# An antibody Fv against Mini-ribonuclease 3

Our target was Mini-ribonuclease 3 from Fusobacteriaceae, a member of the RNase III family.

Target sequence: MVSINLKETNGLVLAYLGDSVWETYVREYFVLKGFNLRNLNNNVVKHVNAKAQSEILKKILPEVDEKYLQIINKAKNGNIKSFPQTCTVMEYREATGFEAYIAALYIDGEIEKIKGIIKNNIG

The site was mostly helical, with hydrophobic side chains set among charged ones. Facing it was an antibody Fv.

Starting design: VH: QVQLVQSGAEVKKPGSSVKVSCKASGGDFNFDLLHWVRQAPGQGLEWMGGIILLLGSTDYNQRFKGRVTITADESTSTAYMELSSLRSEDTAVYYCARRLRPSDPYNRRGYWGQGTLVTVSS VL: DIVMTQTPLSLSVTPGQPASISCRSSQSLVSFSGYTLLHWYLQKPGQSPQLLIYFVSNRASGVPDRFSGSGSGTDFTLKISRVEAEDVGVYYCMQTLQDSLTFGQGTKLEIK

Here is the predicted structure of the unmutated complex.
């Protein structure tokens, strides 16, 4: 079932997967609320950008298990090549850590935790 | 055994600052989440802020915004809380503690420092 | 901030009798991780607060089994099945869900 080894996978590679996973569940959340396409895009974009992800990470960190804290830290400290003008380097690094965490939850089958993060932090 | 040991009592004048230390000692205890709580004489407990040592991330009670700075020195396993612009109502016992989090094996021990009395008087 | 309301604020109990303390939060304490982030502390006279119960119902190390916690969502209870002289002090509930962690007002337990 699980094919990706969390301990052996580069943190930036995990964040790459986590970007897609996070957006998938954020989109699902707003589709279920019945938004038209324009309002769907506007609301999703607010929550999948680096600044928003950085803010969510800060709020959830106290509840994150030690296993995942290490994954977040590894991804946060990865070698980045560039980052969007719309955020600081620190916000980008924190968002990368958040996305690695989301990927790790997904790989471990912890989908209800991902949905819980959305429920508690988006709306 | 693992302990949180705080610096000694202090007497301060209004307008000054105080810096209270909290050293973890004994064992291989991880300092990932540490926070500060104070208790004025005859009153309840008030959370001041915390730090996630692994990530260097700090979080503060908004009521203390701008007056509290929490730092840590990983090499000495010591956290610090500095409170500036002291007022008489800041007279309290200041505690450091390990913050409870899910799946932390140290939760059941409930580690708290012994407390540091800070008295602010003219 | 999440408001934590304890009742009663004072409790006088004959030794050997049960005691019950309620704590109500202004919003659900269920986190994204599925845990309910409600804890109980006892502060004995002249001492630091000591952890009694964490995550609603888990007894901390060295806490006698006459202490038990229960509840869900917003309503929580600490029970002492048989109060002993060493149980005197102030009991606090605390939530760790929000950024600004908050405590209840405290419940002073005395022996009658």
């Amino acid at each position: 079932m699980v094919s990706i080894n969390l301990k052996e996978t580069n943190g930036l590679v995990l964040a790459y997967l986590g970007d897609s996973v996070w957006e998938t569940y954020v989109r699902e959340y707003f589709v279920l609320k019945g938004f038209n396409l324009r309002n769907l895009n506007n609301n999703v974009v607010k929550h999948v950008n680096a600044k928003a992800q950085s803010e969510i990470l800060k709020k959830i960190l106290p509840e994150v298990d030690e296993k995942y804290l290490q994954i977040i830290n590894k991804a946060k400290n990865g070698n980045i090549k560039s980052f969007p003008q719309t955020c600081t380097v620190m916000e980008y690094r924190e968002a990368t850590g958040f996305e690695a965490y989301i990927a790790a939850l997904y790989i471990d089958g912890e989908i209800e935790k991902i949905k819980g993060i959305i429920k508690n932090n988006i709306g | 055994q693992v302990q949180l040991v705080q610096s000694g009592a202090e007497v301060k004048k209004p307008g000054s600052s105080v810096k209270v230390s909290c050293k973890a000692s004994g064992g291989d205890f991880n300092f990932d989440l540490l926070h500060w709580v104070r208790q004025a004489p005859g009153q309840g407990l008030e959370w001041m802020g915390g730090i996630i040592l692994l990530l260097g991330s700090t979080d503060y009670n908004q009521r203390f915004k701008g007056r509290v700075t929490i730092t840590a020195d990983e090499s000495t396993s010591t956290a610090y809380m500095e409170l500036s612009s002291l007022r008489s109502e800041d007279t309290a016992v200041y505690y450091c503690a390990r913050r409870l989090r899910p799946s932390d094996p140290y939760n059941r021990r409930g580690y708290w420092g012994q407390g540091t009395l800070v008295t602010v008087s003219s | 901030d999440i408001v934590m309301t304890q009742t009663p604020l004072s409790l006088s109990v004959t030794p050997g009798q049960p005691a019950s303390i309620s704590c109500r939060s202004s919003q659900s304490l269920v986190s994204f991780s599925g845990y309910t982030l409600l804890h109980w502390y006892l502060q004995k006279p002249g001492q630091s607060p000591q952890l009694l119960i964490y995550f609603v119902s888990n007894r901390a190390s060295g806490v006698p089994d006459r202490f038990s916690g229960s509840g869900s969502g917003t309503d929580f209870t600490l029970k002492i099945s048989r109060v002993e002289a060493e149980d005197v002090g102030v009991y606090y509930c605390m939530q760790t869900l929000q950024d600004s962690l908050t405590f209840g007002q405290g419940t002073k337990l005395e022996i009658k």

Each chain is numbered sequentially. I'll label binder residues heavy or light, so unlabelled residues belong to the target. Every structure was predicted, and every binding outcome was inferred from those predictions, never measured. Each mutant was built on the best design so far, the incumbent, and compared with it.

## Light CDR-L1 and heavy CDR-H2

We began with light S31->G, at a serine that hydrogen-bonded to E63. The mutation was predicted to improve binding greatly, and this mutant became the incumbent. Glycine only grazed E63 and N120, but the backbone of light F32 gained a hydrogen bond to E63. Losing the side chain may have let the loop settle against the glutamate.

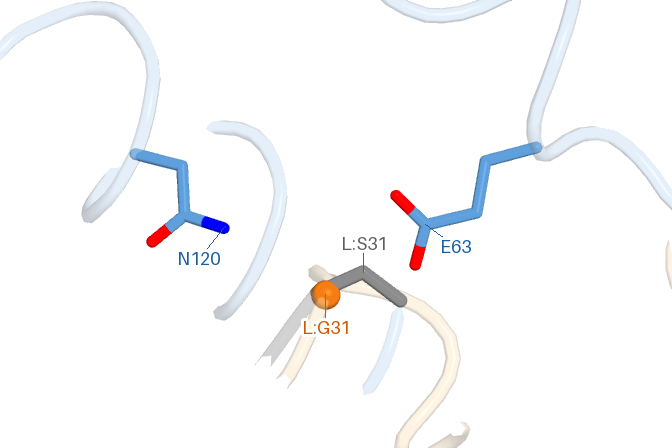
Light S31->G beside E63 and N120, with the old side chain gray, the new one orange and target residues blue. In every panel, a dashed line is a polar contact in that particular model; a bond that most other predictions lack is treated as absent in the text.

Next came heavy I52->M/light D99->Y. The isoleucine had rested on L61 and P62, while the aspartate brushed K59. Applied to the incumbent, the pair favored predicted binding and was kept. Methionine lay against K58 and L61, and tyrosine found no lasting contact. The flexible methionine may have fitted better, but neither mutation was tested alone.

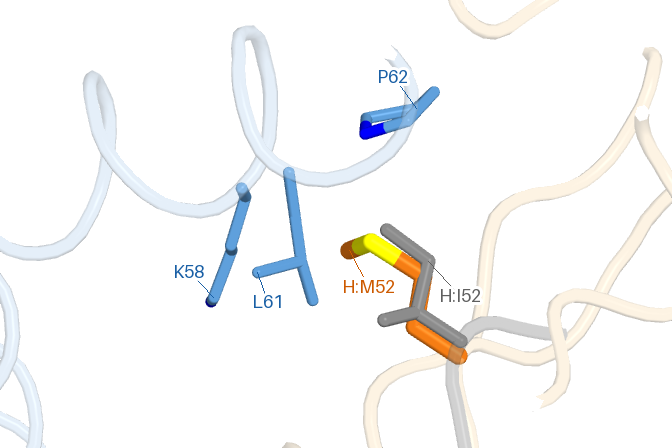
Heavy I52->M with K58, L61 and P62.

Then light L37->R was examined, at a leucine lying against E63. Modelled binding was diminished. Arginine formed a salt bridge with E63, but heavy R101 lost its hydrogen bonds to the backbone of L61 and V64, and heavy R99 left P62. The new charge pair apparently did not repay that disturbance.

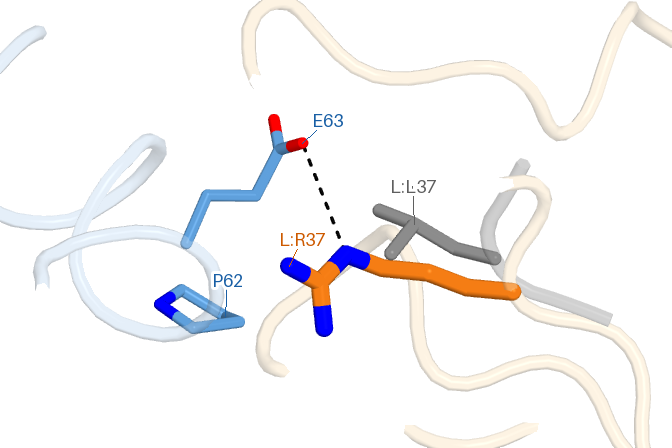
Light L37->R near P62 and E63.

Heavy L55->Q/light F32->D changed both chains. The leucine had touched L57, K58, L61, K76 and E94; the phenylalanine sat among I60, E63, Y101, K113, G116 and I117. With these mutations, the binder was predicted to bind far more loosely. It could not be placed reliably, plausibly because two hydrophobic contacts had turned polar.

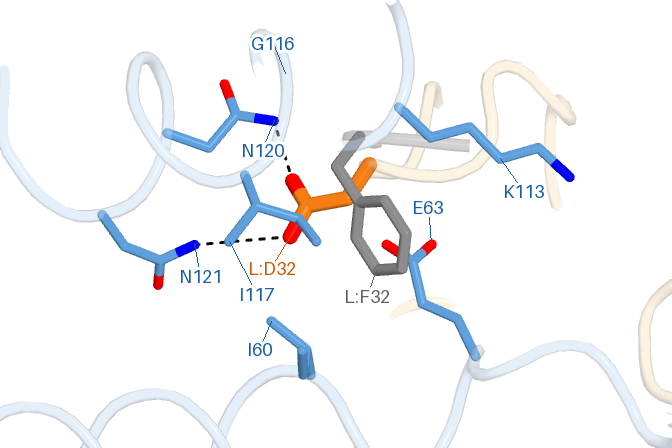
Light F32->D amid I60, E63, K113, G116 and I117.

## Around L69 and E63

In heavy F31->Y/heavy P102->N/light G31->N/light L37->K, the phenylalanine had covered L69 and Q70, and the other three bordered E63. This set appeared to compromise modelled binding severely. Tyrosine kept the same partners, and the others all made polar bonds to E63, yet light F32 and light S33 lost their backbone hydrogen bonds to it. Those backbone bonds may have been worth more.

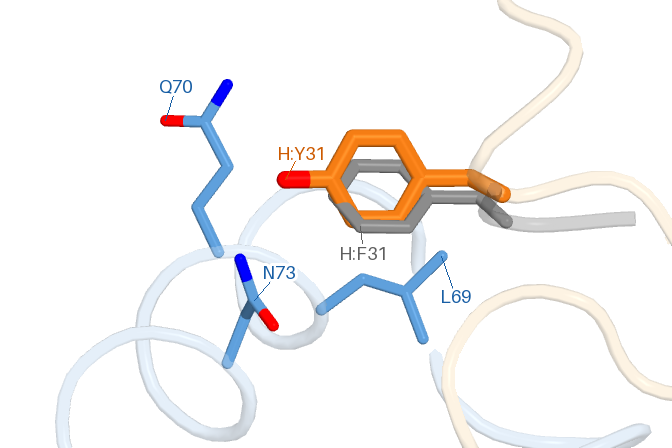
Heavy F31->Y with L69, Q70 and N73.

Heavy M52->F replaced the methionine lying on K58 and L61. It was predicted to impair binding. The ring reached L61 and L69, while heavy L54 lost L61 and heavy L55 lost K58, suggesting that its rigid bulk displaced its neighbors.

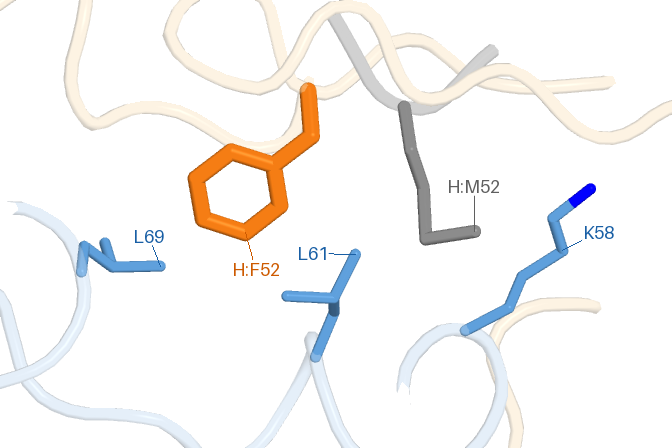
Heavy M52->F with K58, L61 and L69.

Heavy L54->Y/light L37->H exchanged two leucines, the first on L61 and N73, the second on E63. Applied to the incumbent, the pair strongly disfavored computed binding. Tyrosine lay on L69, Q70 and N73, histidine stayed on E63, and neighboring heavy-chain contacts with L57, K58 and L69 disappeared. Crowding was one possibility, though either mutation could have been responsible.

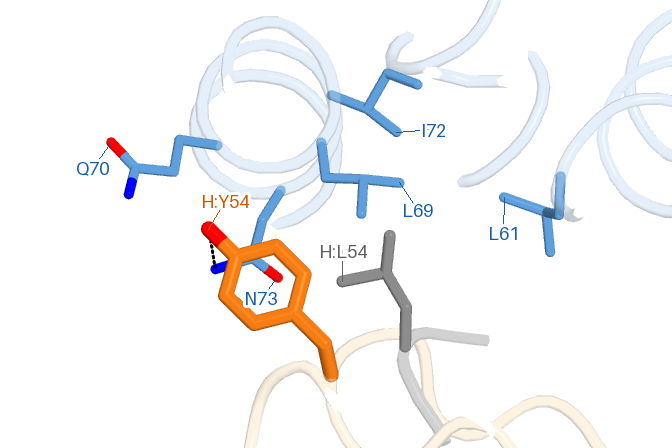
Heavy L54->Y among L61, L69, Q70 and N73.

Light S33->D was examined next, where serine held E63 through both backbone and side chain. Predicted binding was sharply diminished. Aspartate gave up E63 for a salt bridge with K113. It likely suffered from repelling the glutamate and lacking serine's hydrogen-bond-donating hydroxyl.

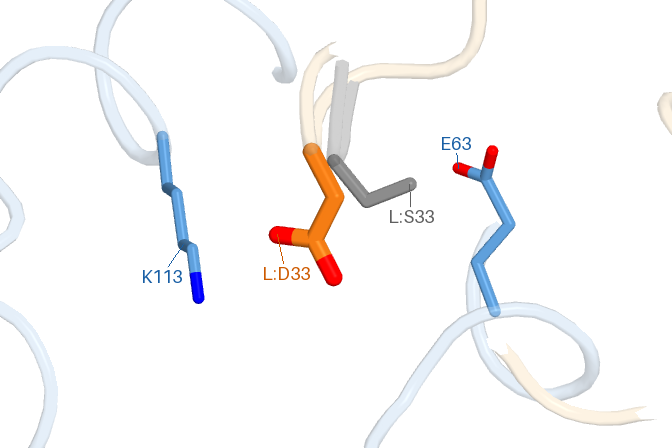
Light S33->D with E63 and K113.

Light G31->D put an acid where glycine had skimmed E63 and N120. With it in place, the binder was expected to hold the target much more loosely. No dependable arrangement emerged, so added bulk and repulsion from E63 remained only plausible explanations.

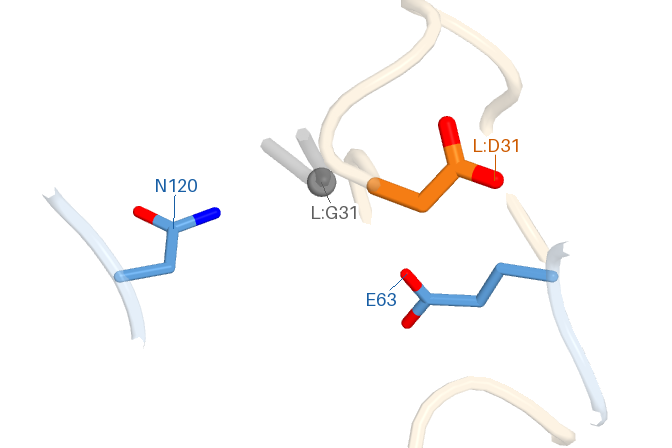
Light G31->D beside E63 and N120.

## Heavy CDR-H3 and the surrounding loops

Consider heavy L33->E/heavy M52->F/heavy R101->N/light G31->S. The leucine had touched P62, the methionine K58 and L61, and the glycine, faintly, E63 and N120. The arginine had bonded to the backbone of L61 and V64 while leaning on P62 and L69. By prediction, the set appeared to compromise binding badly. The complex was too uncertain to interpret, although methionine and glycine had each already outperformed these same alternatives.

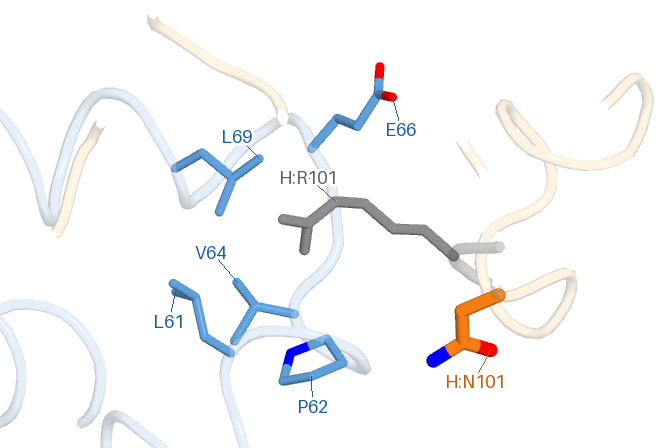
Heavy R101->N, laid onto the earlier design's pose, with L61, P62, V64 and L69.

Heavy L54->F/heavy R101->K/heavy S103->T/light F32->G altered that arginine again, along with the leucine on L61 and N73, the serine at D65 and E66, and the ring beside I60 and I117. This was computed to impair binding greatly. No trustworthy pose was found. Deleting the ring was a likely contributor, but it was not isolated.

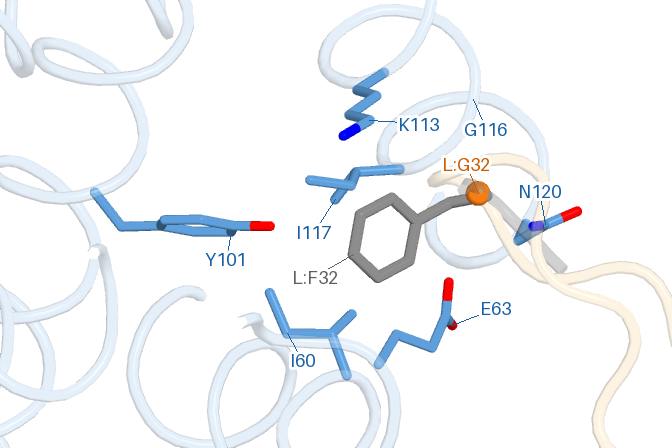
Light F32->G amid I60, E63, Y101, K113 and I117.

Then came heavy F31->T/heavy T58->I/heavy R99->I/light S33->T. The phenylalanine had touched L69 and Q70, the threonine nothing consistently, the arginine P62 and the serine E63. Applied together, the mutations favored modelled binding, and all were carried forward.

Heavy T31 met E66 and L69, heavy I58 brushed K58, and heavy I99 had no stable partner. Heavy M52 moved from K58 and L61 to L69, while heavy L55 gained I72 and N73. Light T33 preserved serine's hydrogen bonds, as suits another small hydroxyl residue. Repacking along the helix may have helped, but no single mutation could take the credit.

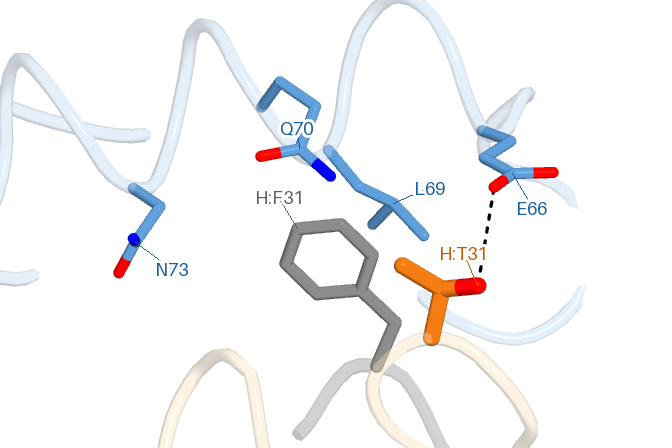
Heavy F31->T with E66, L69, Q70 and N73.

## The patch around I60, Y101 and I117

Here light F32->V was examined, at the ring touching I60, E63, Y101, K113, G116 and I117. Predicted binding was greatly diminished. Valine kept the backbone bond to E63 but no longer reached I60, Y101 or K113. Hydrophobicity without reach seemed insufficient.

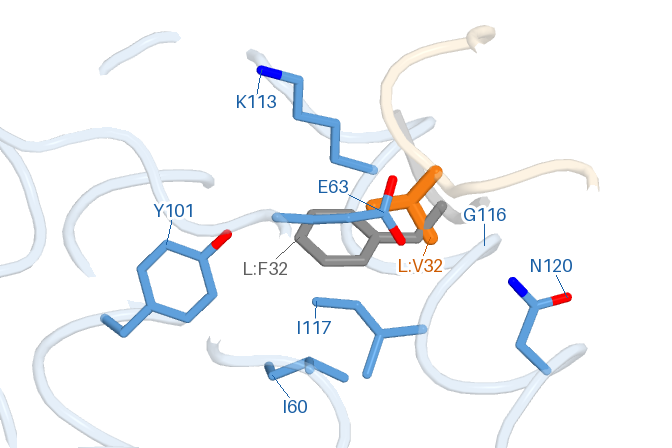
Light F32->V with I60, E63, Y101, K113 and I117.

Light F32->T/light L97->W changed the same ring and a leucine that grazed K59, P62 and E63. With both in place, the binder was computed to bind far more loosely. Tryptophan lay against K59 and N120, and threonine added a hydrogen bond to E63. Neither apparently made up for leaving I60, Y101 and K113.

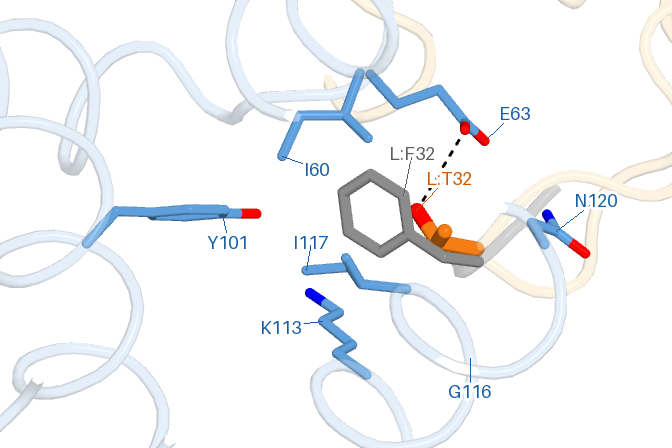
Light F32->T, from the double mutant, with I60, E63, Y101 and N120.

Light F32->T alone replaced the ring in that same patch. It appeared to compromise modelled binding severely, even without the tryptophan. Threonine bonded to E63 but missed I60 and Y101, and light T33 lost its hold on E63. Again, the short side chain probably left the patch underfilled.

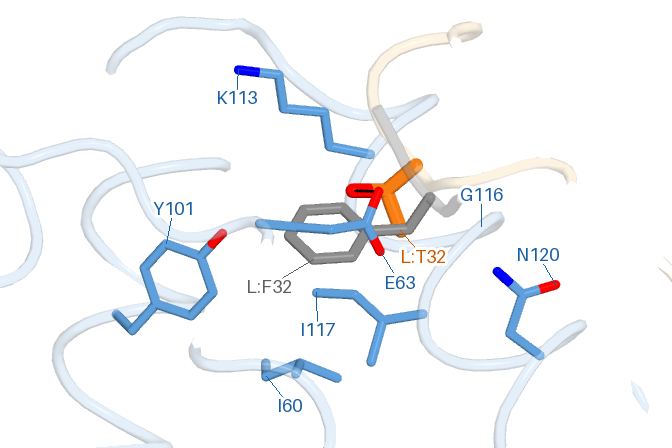
Light F32->T with I60, E63, Y101, K113 and I117.

Light G31->R/light F32->D put charges in place of that ring and the glycine near E63 and N120. The pair was predicted to impair binding greatly. The binder had no well-defined position, though the result fitted the earlier preferences for glycine and phenylalanine.

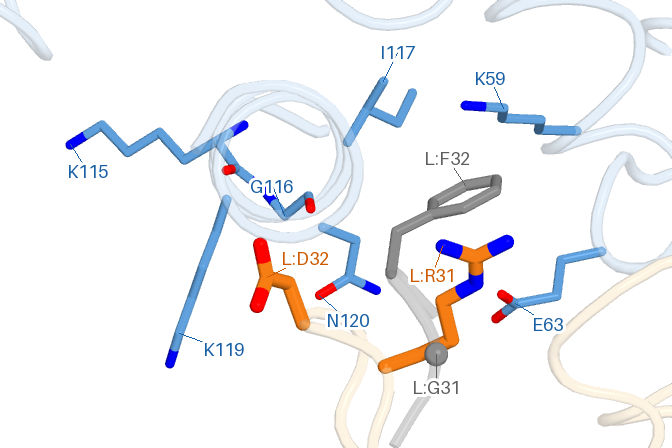
Light G31->R/light F32->D, laid onto the earlier design's pose, with E63, G116, I117 and N120.

## The whole interface

The best design carried heavy F31->T/heavy I52->M/heavy T58->I/heavy R99->I and light S31->G/light S33->T/light D99->Y. It was predicted to bind far better than the start, with a confidently modelled interface.

Final design: VH: QVQLVQSGAEVKKPGSSVKVSCKASGGDFNTDLLHWVRQAPGQGLEWMGGIMLLLGSIDYNQRFKGRVTITADESTSTAYMELSSLRSEDTAVYYCARILRPSDPYNRRGYWGQGTLVTVSS VL: DIVMTQTPLSLSVTPGQPASISCRSSQSLVGFTGYTLLHWYLQKPGQSPQLLIYFVSNRASGVPDRFSGSGSGTDFTLKISRVEAEDVGVYYCMQTLQYSLTFGQGTKLEIK

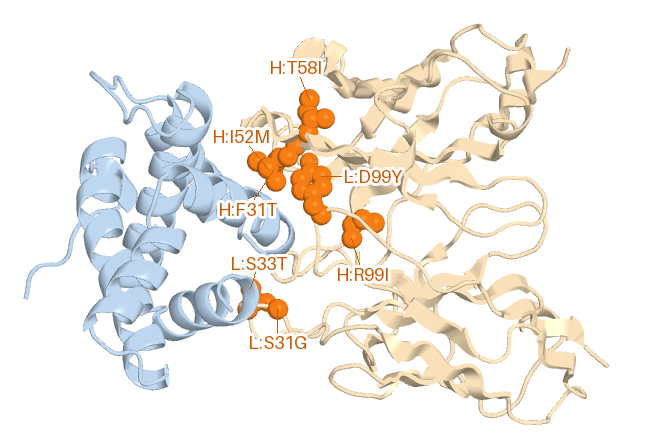
The final complex, with the target pale blue, the binder pale orange and side chains that differ from the start as orange spheres.

So what did this target want? Most clearly, the predictions favored a particular CDR-L1: glycine at light 31, phenylalanine at light 32 reaching I60 and Y101, and a small hydroxyl residue at light 33, with the loop's backbone bonding to E63. Leucine was favored at light 37.

On the heavy chain, they favored flexible methionine over phenylalanine at heavy 52. They also supported leucines at heavy 54 and 55 along L61, L69, I72 and N73, and arginine at heavy 101 against the target's backbone, although those positions changed only in combinations.

The predictions argued against acids at light 31 or 33, shrinking light 32, and adding aromatic bulk to CDR-H2. They also disfavored new salt bridges that came at the cost of existing backbone hydrogen bonds.